Editing a nanobody against a tomato leucine-rich repeat protein

The target is the leucine-rich repeat-containing N-terminal plant-type domain-containing protein from Solanum lycopersicum.

Target sequence: MHVIALTDNYLTGNLPITICDHLPDLKGLYLCKNSLDGVIPPNLEKCRKLQKLELGDNEFIGTLPRELANLTALTYLYISDLHLEGEIPMEFGNLQKLHELDLAQNEVTGSVPHNIFNMSALQNIDFGENKLSGKQAAQPTPYKCTLLAKLRYLDHLNLS
Starting nanobody, numbered sequentially along the chain: EVQLVESGGGLVQPGGSLRLSCAASGRTISTFDQGWYRQAPGKGRELVAGIDNIEIFEGYADSVKGRFTISRDNAKNTLYLQMNSLRPEDTAVYYCAFESPYSSSDDEDDFDYWGQGTLVTVSS

The two are predicted to dock like this:
Amino acid sequence: MHVIALTDNYLTGNLPITICDHLPDLKGLYLCKNSLDGVIPPNLEKCRKLQKLELGDNEFIGTLPRELANLTALTYLYISDLHLEGEIPMEFGNLQKLHELDLAQNEVTGSVPHNIFNMSALQNIDFGENKLSGKQAAQPTPYKCTLLAKLRYLDHLNLS
Amino acid sequence: EVQLVESGGGLVQPGGSLRLSCAASGRTISTFDQGWYRQAPGKGRELVAGIDNIEIFEGYADSVKGRFTISRDNAKNTLYLQMNSLRPEDTAVYYCAFESPYSSSDDEDDFDYWGQGTLVTVSS
Repeated sequence: MHVIALTDNYLTGNLPITICDHLPDLKGLYLCKNSLDGVIPPNLEKCRKLQKLELGDNEFIGTLPRELANLTALTYLYISDLHLEGEIPMEFGNLQKLHELDLAQNEVTGSVPHNIFNMSALQNIDFGENKLSGKQAAQPTPYKCTLLAKLRYLDHLNLS
Repeated sequence: EVQLVESGGGLVQPGGSLRLSCAASGRTISTFDQGWYRQAPGKGRELVAGIDNIEIFEGYADSVKGRFTISRDNAKNTLYLQMNSLRPEDTAVYYCAFESPYSSSDDEDDFDYWGQGTLVTVSS
């Protein structure tokens, strides 16, 4: 199983903390536009092959787990329009393959860690509509969830 | 600016096959999600098949799953839809779309691009 694509479904409840234990080869997780709540689990770090993570437009709360910086294959991180708070972990500067970082429309505080500006693969950043302080490199480029991801229901999970 | 040109539509018998092509020209298209949509007479446009911008997944509507295959030839900058076991209910105008992950209208990388459509008619 390489992909879970359930964007724009009526999902509720928490993202299971064991999701990566069952899906070690997961490359894409597309869960935008649902009603998922609770925290973003630090255990997502166990999905070592994850390249694209889209959790935007949900009801997630709490802070950004620093453990997400262990997703060294990650190229797209879209976590906008949630209820996230706290500061951006400085460990996110370790995401050397990250092309896109969008955490707009949250309640994130503090300043942007300086080492994020040194990430050479980063092509687009959106930190808009947060409670950040200091100088930011963010551009007002609103992210849209990957709507094609609603085509991939749970059918792959029913194969045995 | 990206231009999309569909081809491959036509009239086919039930159970037949067609292959649609969507040739893209202009700017680099590596940042777009890509899909095929269709619109039957009197109906809304529906997403039929999609492939994400980094090509880690392909998705299909339930109505076409197992019969249609989306694919891409990067050397020719062309998106394909192989349609097998065609049914009369597959009759529609088919559109390819390159969908930006961004909503801004000020940058060409933020635009969604659509082809003109190609008619597929499946008649008994």

The structures and the verdicts on binding below are all computed; no laboratory affinity measurement supports them.

1. The first design carries p.Ser100Asp, in CDR3. In the starting nanobody, Ser100 reaches the target only through its backbone, which hydrogen-bonds to the target's Lys144. The edit is computed to be favorable, and Asp100 is carried forward. The backbone hydrogen bond remains. Around it, the binder's Glu99 gains a salt bridge with Lys144 and Ser103 a hydrogen bond to it, while Asp112 loses its salt bridge with the same lysine and Ser103 its backbone pairing with Pro142. A likely reason is that another negative charge suits the surroundings of a lysine, even without a direct side-chain contact.

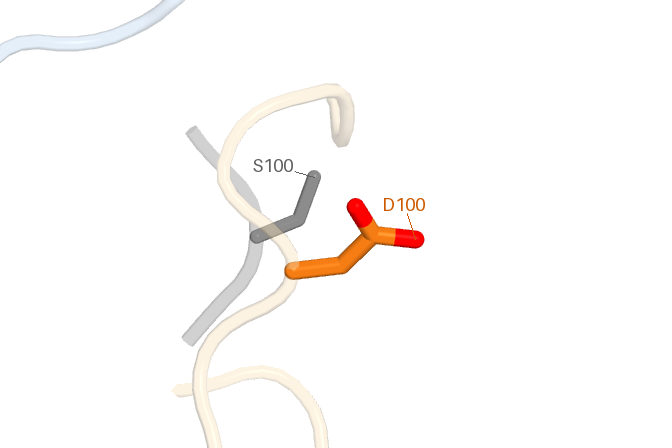
Close-up of p.Ser100Asp, with the old side chain in gray and the new one in orange; no target residue, which would be blue, is close enough to be drawn. Each close-up shows one of several predicted models, with close polar atoms joined by dashes; the text follows the consensus of the predictions, so the two can differ.

2. The next design adds p.Phe57Leu, in CDR2. Phe57 packs against the target's Ala5, Tyr30, Leu148 and Ala149, and its backbone hydrogen-bonds to Tyr30. Compared with the running best, this edit is predicted to stabilize the complex, so Leu57 joins Asp100. Leucine keeps the packing on Tyr30, Leu148 and Ala149 but loses the contact with Ala5 and the backbone hydrogen bond. Asp112 regains its salt bridge with Lys144, while Ser105 gives up a backbone hydrogen bond to that lysine. Leucine is smaller but still hydrophobic, which fits this greasy patch; the contacts alone do not show why it should be better than phenylalanine.

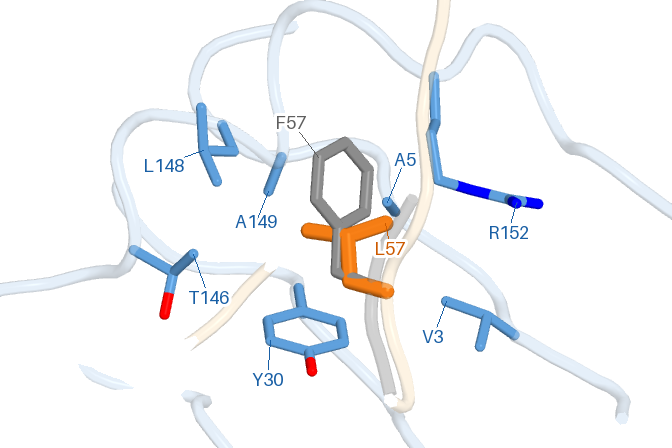
Close-up of p.Phe57Leu, with target residues including Ala5, Tyr30, Leu148 and Ala149.

3. Here the edit is p.Tyr102Arg, in CDR3. Tyr102 hydrogen-bonds to the target's Glu100 and Asn124 and packs against both, as well as against Thr141 and Tyr143. The edit is computed to be unfavorable, and Tyr102 stays. Arg102 does form a salt bridge with Glu100 and a hydrogen bond to Gln123, but it no longer packs on Asn124, Thr141 or Tyr143. One matched charge probably does not make up for the loss of a broad aromatic contact.

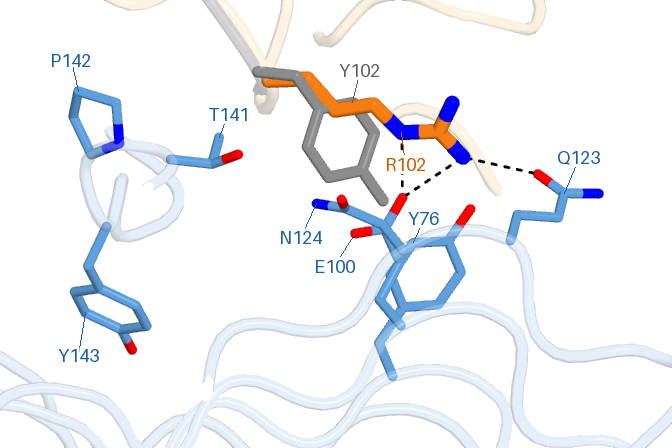
Close-up of p.Tyr102Arg, with target residues including Glu100, Gln123, Asn124, Thr141 and Tyr143.

4. Three edits come together: p.Glu58Met in CDR2, and p.Glu99Tyr and p.Tyr102Ile in CDR3. Glu58 makes only marginal contact with the target's Asp155; Glu99 pairs with Lys144 and packs on Leu147; Tyr102 makes the contacts just described. The design is predicted to be about level with the running best, which is kept. Met58 is as peripheral as its predecessor. Tyr99 packs on Lys144 and Leu147 and hydrogen-bonds to the backbone of Cys145, whereas Ile102 only grazes its surroundings, and the binder's Phe111 loses its packing on Leu148. Gains at 99 may offset losses at 102, but the edits cannot be separated.

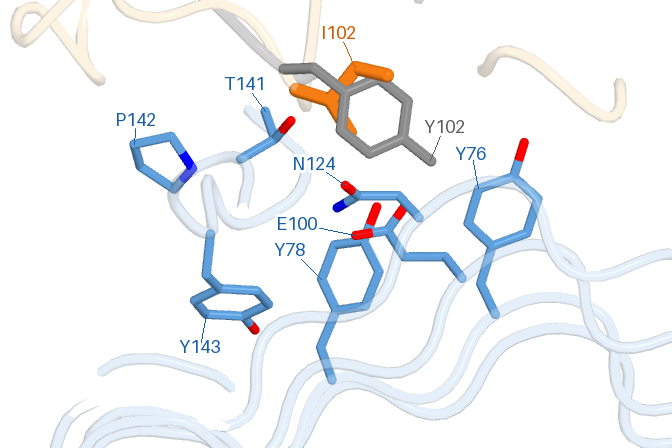
Close-up of p.Tyr102Ile, with target residues including Glu100, Asn124, Thr141, Pro142 and Tyr143.

5. This design tests p.Ile54His, in CDR2. Ile54 packs against the target's Lys52 and Tyr76. The edit is predicted to destabilize the complex strongly, and Ile54 is retained. His54 hydrogen-bonds to Tyr76 and still packs on it, but contact with Lys52 is lost. Elsewhere, Ile56 no longer packs on Tyr30, and the binder's Asp109 lies near the target's Asp8, a like charge. A polar ring is probably a poor replacement for an aliphatic side chain at this spot.

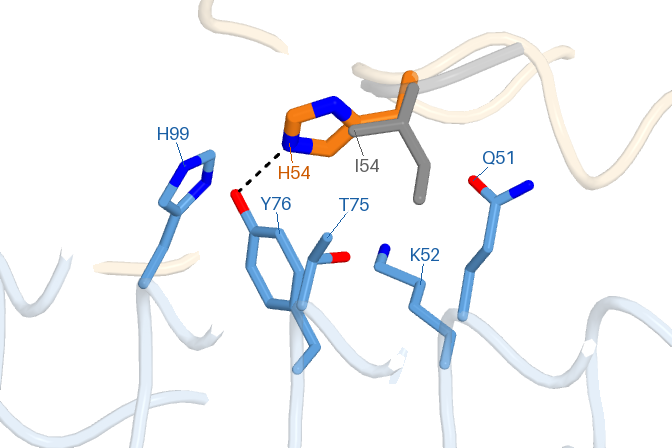
Close-up of p.Ile54His, with target residues including Gln51, Lys52 and Tyr76.

6. Three edits are combined: p.Ile56Tyr and p.Gly59Leu in CDR2, and p.Asp109Tyr in CDR3. Ile56 packs on the target's Lys27, Tyr30 and Gln51, Gly59 lies at the margin of Leu151, and Asp109 forms a salt bridge with Lys150. Together they are computed to be highly unfavorable, and none is adopted. The model does not settle on a reliable placement for this variant, so there are no new contacts to interpret. Losing the negative charge opposite Lys150 may contribute, but the blame cannot be divided among the three.

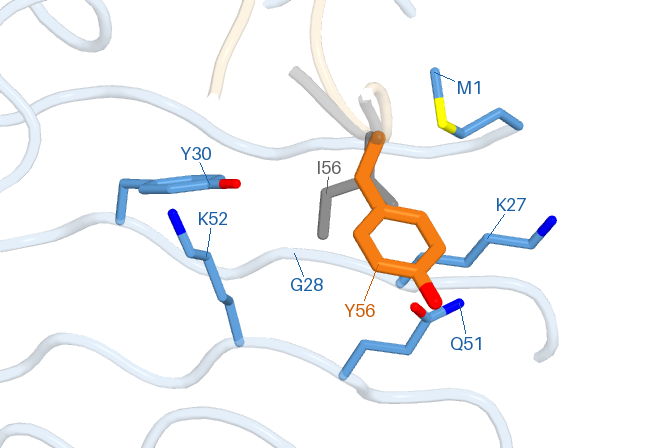
Close-up of p.Ile56Tyr, laid onto the earlier design's pose, with target residues including Lys27, Tyr30, Gln51 and Lys52.

7. The edit is p.Ser103Trp, in CDR3, where Ser103 hydrogen-bonds to the target's Lys144. It is predicted to leave the complex essentially unchanged, so the running best stands. Trp103 loses that hydrogen bond but packs on Pro142 and pairs with it backbone to backbone. A large aromatic ring against a proline is a reasonable exchange for one polar contact, which may be why the two balance.

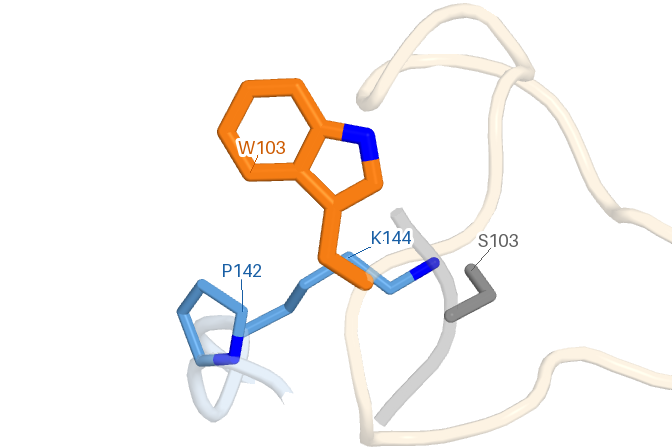
Close-up of p.Ser103Trp, with target residues Pro142 and Lys144.

8. Position 102 returns with p.Tyr102Val as the only edit, replacing the tyrosine that bonds to and packs on the target's Glu100 and Asn124 and also packs on Thr141 and Tyr143. It is computed to be unfavorable, and Tyr102 remains. Val102 still packs on Glu100 and Asn124 but makes no hydrogen bond and does not reach the other two. Glu99 gains packing on Lys144, while Ser103 loses its hydrogen bond there. Valine is probably too small, and lacks the polar group, to do the work of tyrosine.

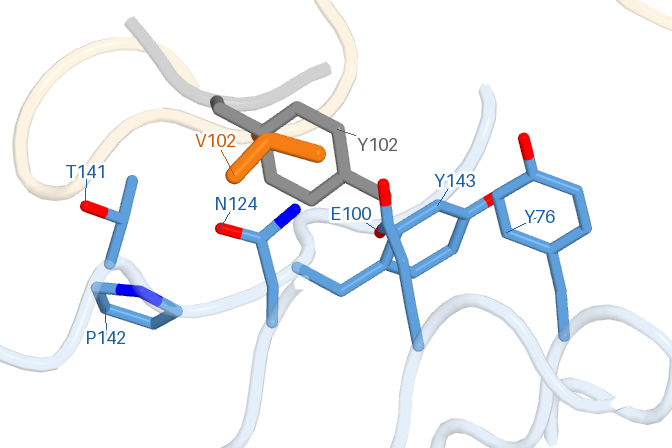
Close-up of p.Tyr102Val, with target residues including Glu100, Asn124, Thr141 and Tyr143.

9. Now p.Ser103His is tried at the CDR3 position that hydrogen-bonds to the target's Lys144. This edit is predicted to destabilize the complex, and the serine is kept. His103 finds no lasting contact with the target, and two other links to Lys144 disappear: the backbone hydrogen bond of Asp100 and the salt bridge of Asp112. Histidine can carry a positive charge, which may make it an awkward neighbor for a lysine.

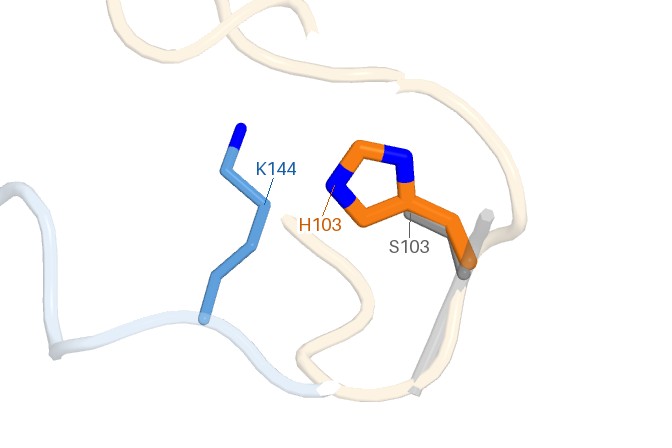
Close-up of p.Ser103His, with target residue Lys144.

10. Three edits arrive at once: p.Gly50Ser and p.Asn53Asp in CDR2, and p.Tyr102Trp in CDR3. Gly50 lies at the edge of the target's Leu148 and Leu151, Asn53 hydrogen-bonds to Lys52 and Tyr76, and Tyr102 holds its usual site around Glu100 and Asn124. The set is computed to be far less favorable than the running best and is dropped. With no dependable pose for the variant, the contacts cannot explain the result. Trp102 keeps an aromatic ring but lacks tyrosine's hydroxyl, which may matter beside these polar residues; the other two edits could be equally responsible.

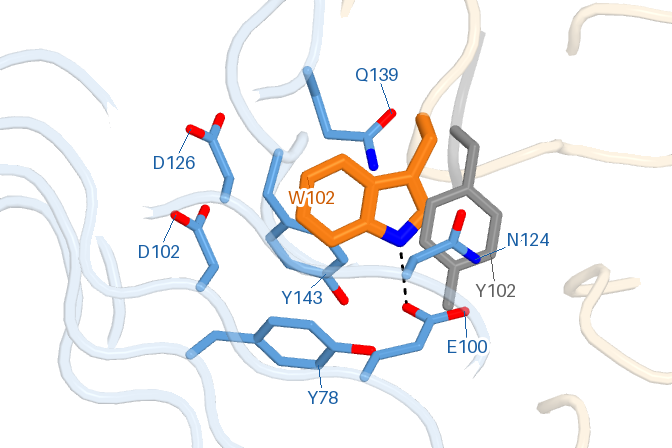
Close-up of p.Tyr102Trp, with target residues including Glu100, Asn124, Gln139 and Tyr143.

11. This design joins p.Asp33Glu in CDR1, p.Glu58Asp in CDR2 and p.Tyr102Ser in CDR3. Asp33 packs on the target's Leu148, Glu58 is marginal near Asp155, and Tyr102 makes its familiar hydrogen bonds and packing. The combination is predicted to destabilize the complex strongly, and the running best is unchanged. Glu33 actually gains contacts, packing on Thr146, Leu147 and Leu148 and hydrogen-bonding to the backbone of both leucines. Asp58 has no stable contact, and Ser102 only skims its neighbors. Ile56 also loses Tyr30, and Asp100 its backbone hydrogen bond to Lys144. Serine's small size at 102 is a plausible contributor, though not an isolated one.

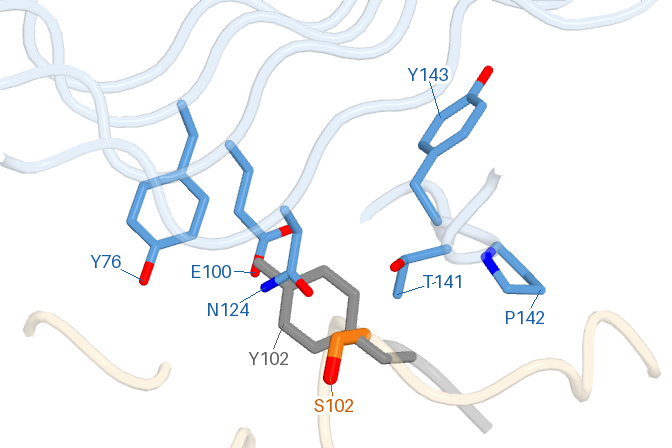
Close-up of p.Tyr102Ser, with target residues including Glu100, Asn124, Thr141 and Tyr143.

12. A single edit follows, p.Glu99Val in CDR3, where Glu99 forms a salt bridge with the target's Lys144 and packs on Leu147. It is computed to be unfavorable, so Glu99 stays. Val99 keeps the packing on Leu147 but cannot pair with the lysine, and both the backbone hydrogen bond of Asp100 and the salt bridge of Asp112 to Lys144 are lost too. The missing negative charge is the likeliest reason.

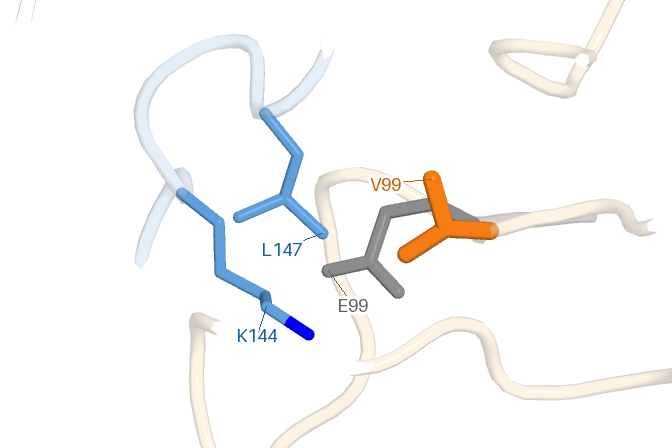
Close-up of p.Glu99Val, with target residues Lys144 and Leu147.

13. The edit is p.Asp52Glu, in CDR2. Asp52 hydrogen-bonds to the target's Tyr30 and forms a salt bridge with Lys52. Lengthening this side chain is predicted to destabilize the complex strongly, and Asp52 is kept. Glu52 preserves both interactions and adds packing on Tyr30 and Thr146, yet the whole pose shifts. Asn53 loses its hydrogen bond to Lys52, Ile56 its packing on Tyr30 and Asp100 its backbone hydrogen bond to Lys144, while Tyr102 gains one to Tyr76. The charge is the same, so the extra length is the probable problem.

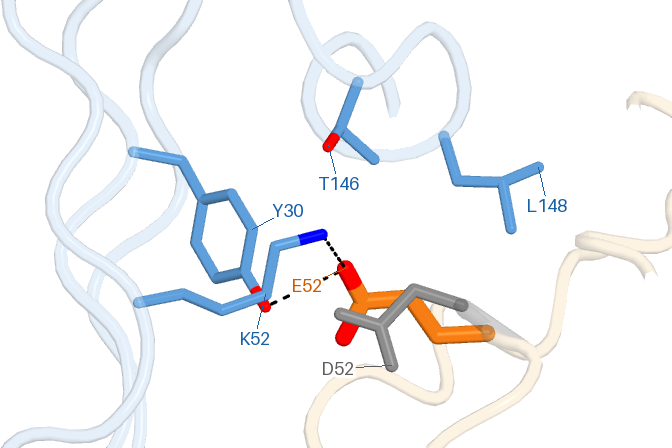
Close-up of p.Asp52Glu, with target residues including Tyr30, Lys52 and Thr146.

14. Three edits are made together: p.Gly50Arg in CDR2, and p.Ser103Thr and p.Glu108Asp in CDR3. Gly50 borders the target's Leu148 and Leu151, Ser103 hydrogen-bonds to Lys144, and Glu108 packs on Lys33 and forms a salt bridge with it. The design is computed to be highly unfavorable and is set aside. Again the model gives no trustworthy placement, so contacts offer no explanation. A bulky, charged arginine beside two leucines is one suspect, but nothing here isolates it.

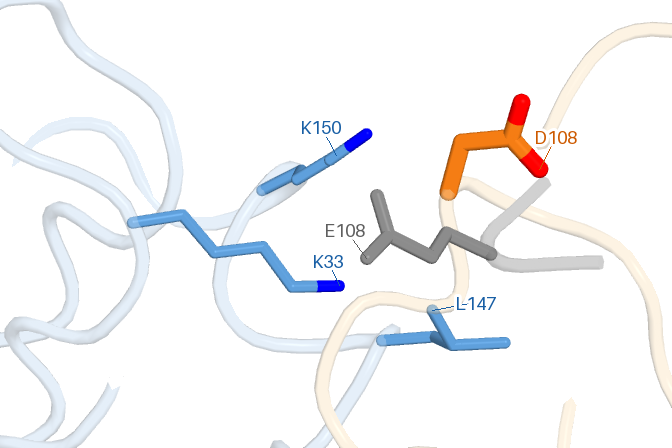
Close-up of p.Glu108Asp, laid onto the earlier design's pose, with target residues Lys33, Leu147 and Lys150.

15. Here p.Asp100Ser restores the original CDR3 residue within the running best. Asp100 touches the target through its backbone hydrogen bond to Lys144. The reversal is predicted to destabilize the complex, and Asp100 is retained. Ser100 makes the same backbone bond, and Glu99 gains packing on Lys144, but Asp112 loses its salt bridge with that lysine and Phe111 its packing on Leu148. This agrees with the first design: a negative charge near Lys144 seems to help without touching it directly.

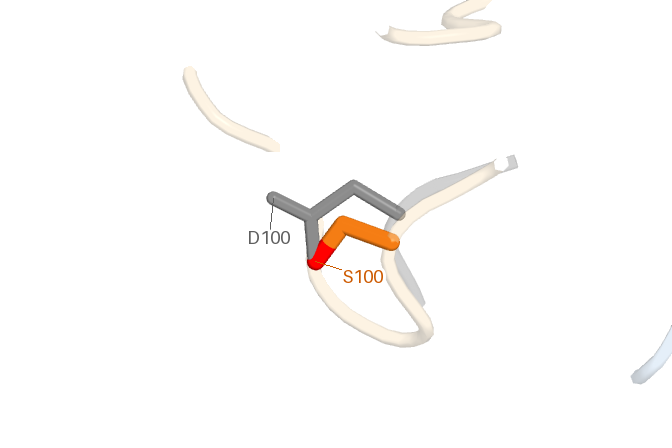
Close-up of p.Asp100Ser; no target residue is close enough to be drawn.

16. This design combines p.Gly59Phe in CDR2 with p.Ser105Asp and p.Asp110Glu in CDR3. All three original residues are peripheral: Gly59 near the target's Leu151, Ser105 near Lys144 and Asp110 near Leu147. The set is computed to be favorable, and all three edits are carried forward. Phe59 now packs on Leu151, while Asp105 and Glu110 stay marginal. Leu57 regains Ala5, and Tyr102 gains a hydrogen bond to Asp102 and packing on Gln139. In exchange, Leu47 loses Leu151, Asn53 its hydrogen bond to Tyr76 and Ile56 its packing on Tyr30. A hydrophobic ring against a leucine is a sensible source of the gain, but the three edits are not separated.

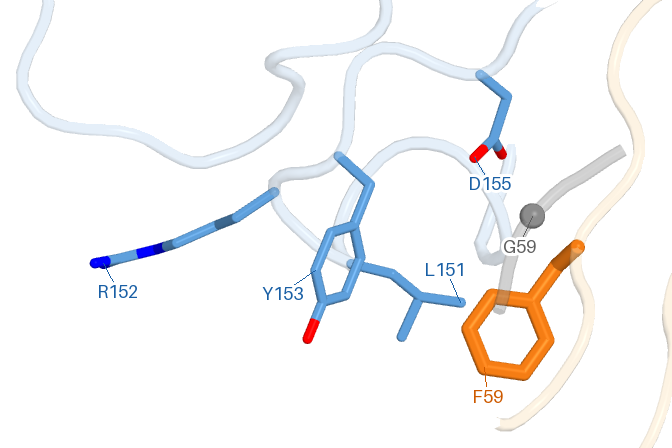
Close-up of p.Gly59Phe, with target residues including Leu151, Arg152 and Tyr153.

The overall best is therefore this last design, which carries Leu57, Phe59, Asp100, Asp105 and Glu110. It is predicted to bind far better than the starting nanobody, though its modelled interface is only moderately certain.

Final sequence: EVQLVESGGGLVQPGGSLRLSCAASGRTISTFDQGWYRQAPGKGRELVAGIDNIEILEFYADSVKGRFTISRDNAKNTLYLQMNSLRPEDTAVYYCAFEDPYSSDDDEDEFDYWGQGTLVTVSS

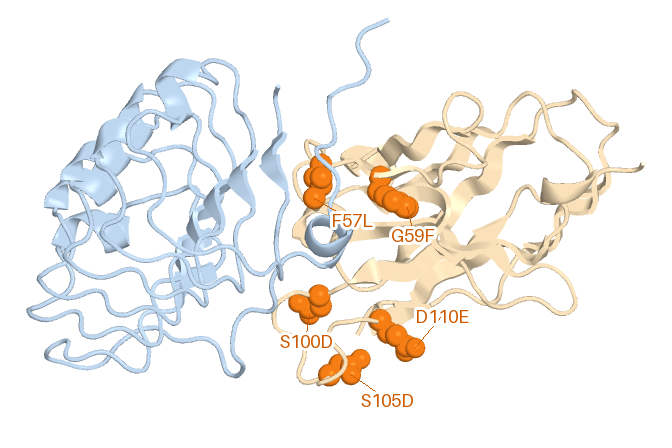
The whole final complex, with the target in pale blue, the binder in pale orange and the side chains that differ from the start shown as orange spheres.

What the predictions favor is a binder that matches two kinds of surface. The first is basic: the target's Lys144, Lys150, Lys33 and Lys52. Opposite it, CDR3 does best with acidic side chains. Glu99 is worth keeping, since valine there is unfavorable, although tyrosine was tolerated within a combination. Asp100 is supported in both directions, and Glu108, Asp109 and Asp112 supply further salt bridges in the final model. In CDR2, Asp52 pairs with Lys52, and even glutamate is a poor substitute.

The second surface is hydrophobic, formed by Ala5, Tyr30, Leu148, Ala149 and Leu151. Leucine suits position 57, and phenylalanine at 59 is promising but was tested only alongside other edits. Ile54 should stay aliphatic rather than become histidine.

Between these surfaces, Tyr102 combines an aromatic ring with hydrogen bonding. Arginine and valine are each unfavorable there, and no other replacement, all tried in combinations, improved the design. Position 103 accepts serine or tryptophan but not histidine. Changes at Gly50, Asn53 and Ile56 appeared only in combinations that fared badly, so caution is sensible there, but no single edit can be blamed.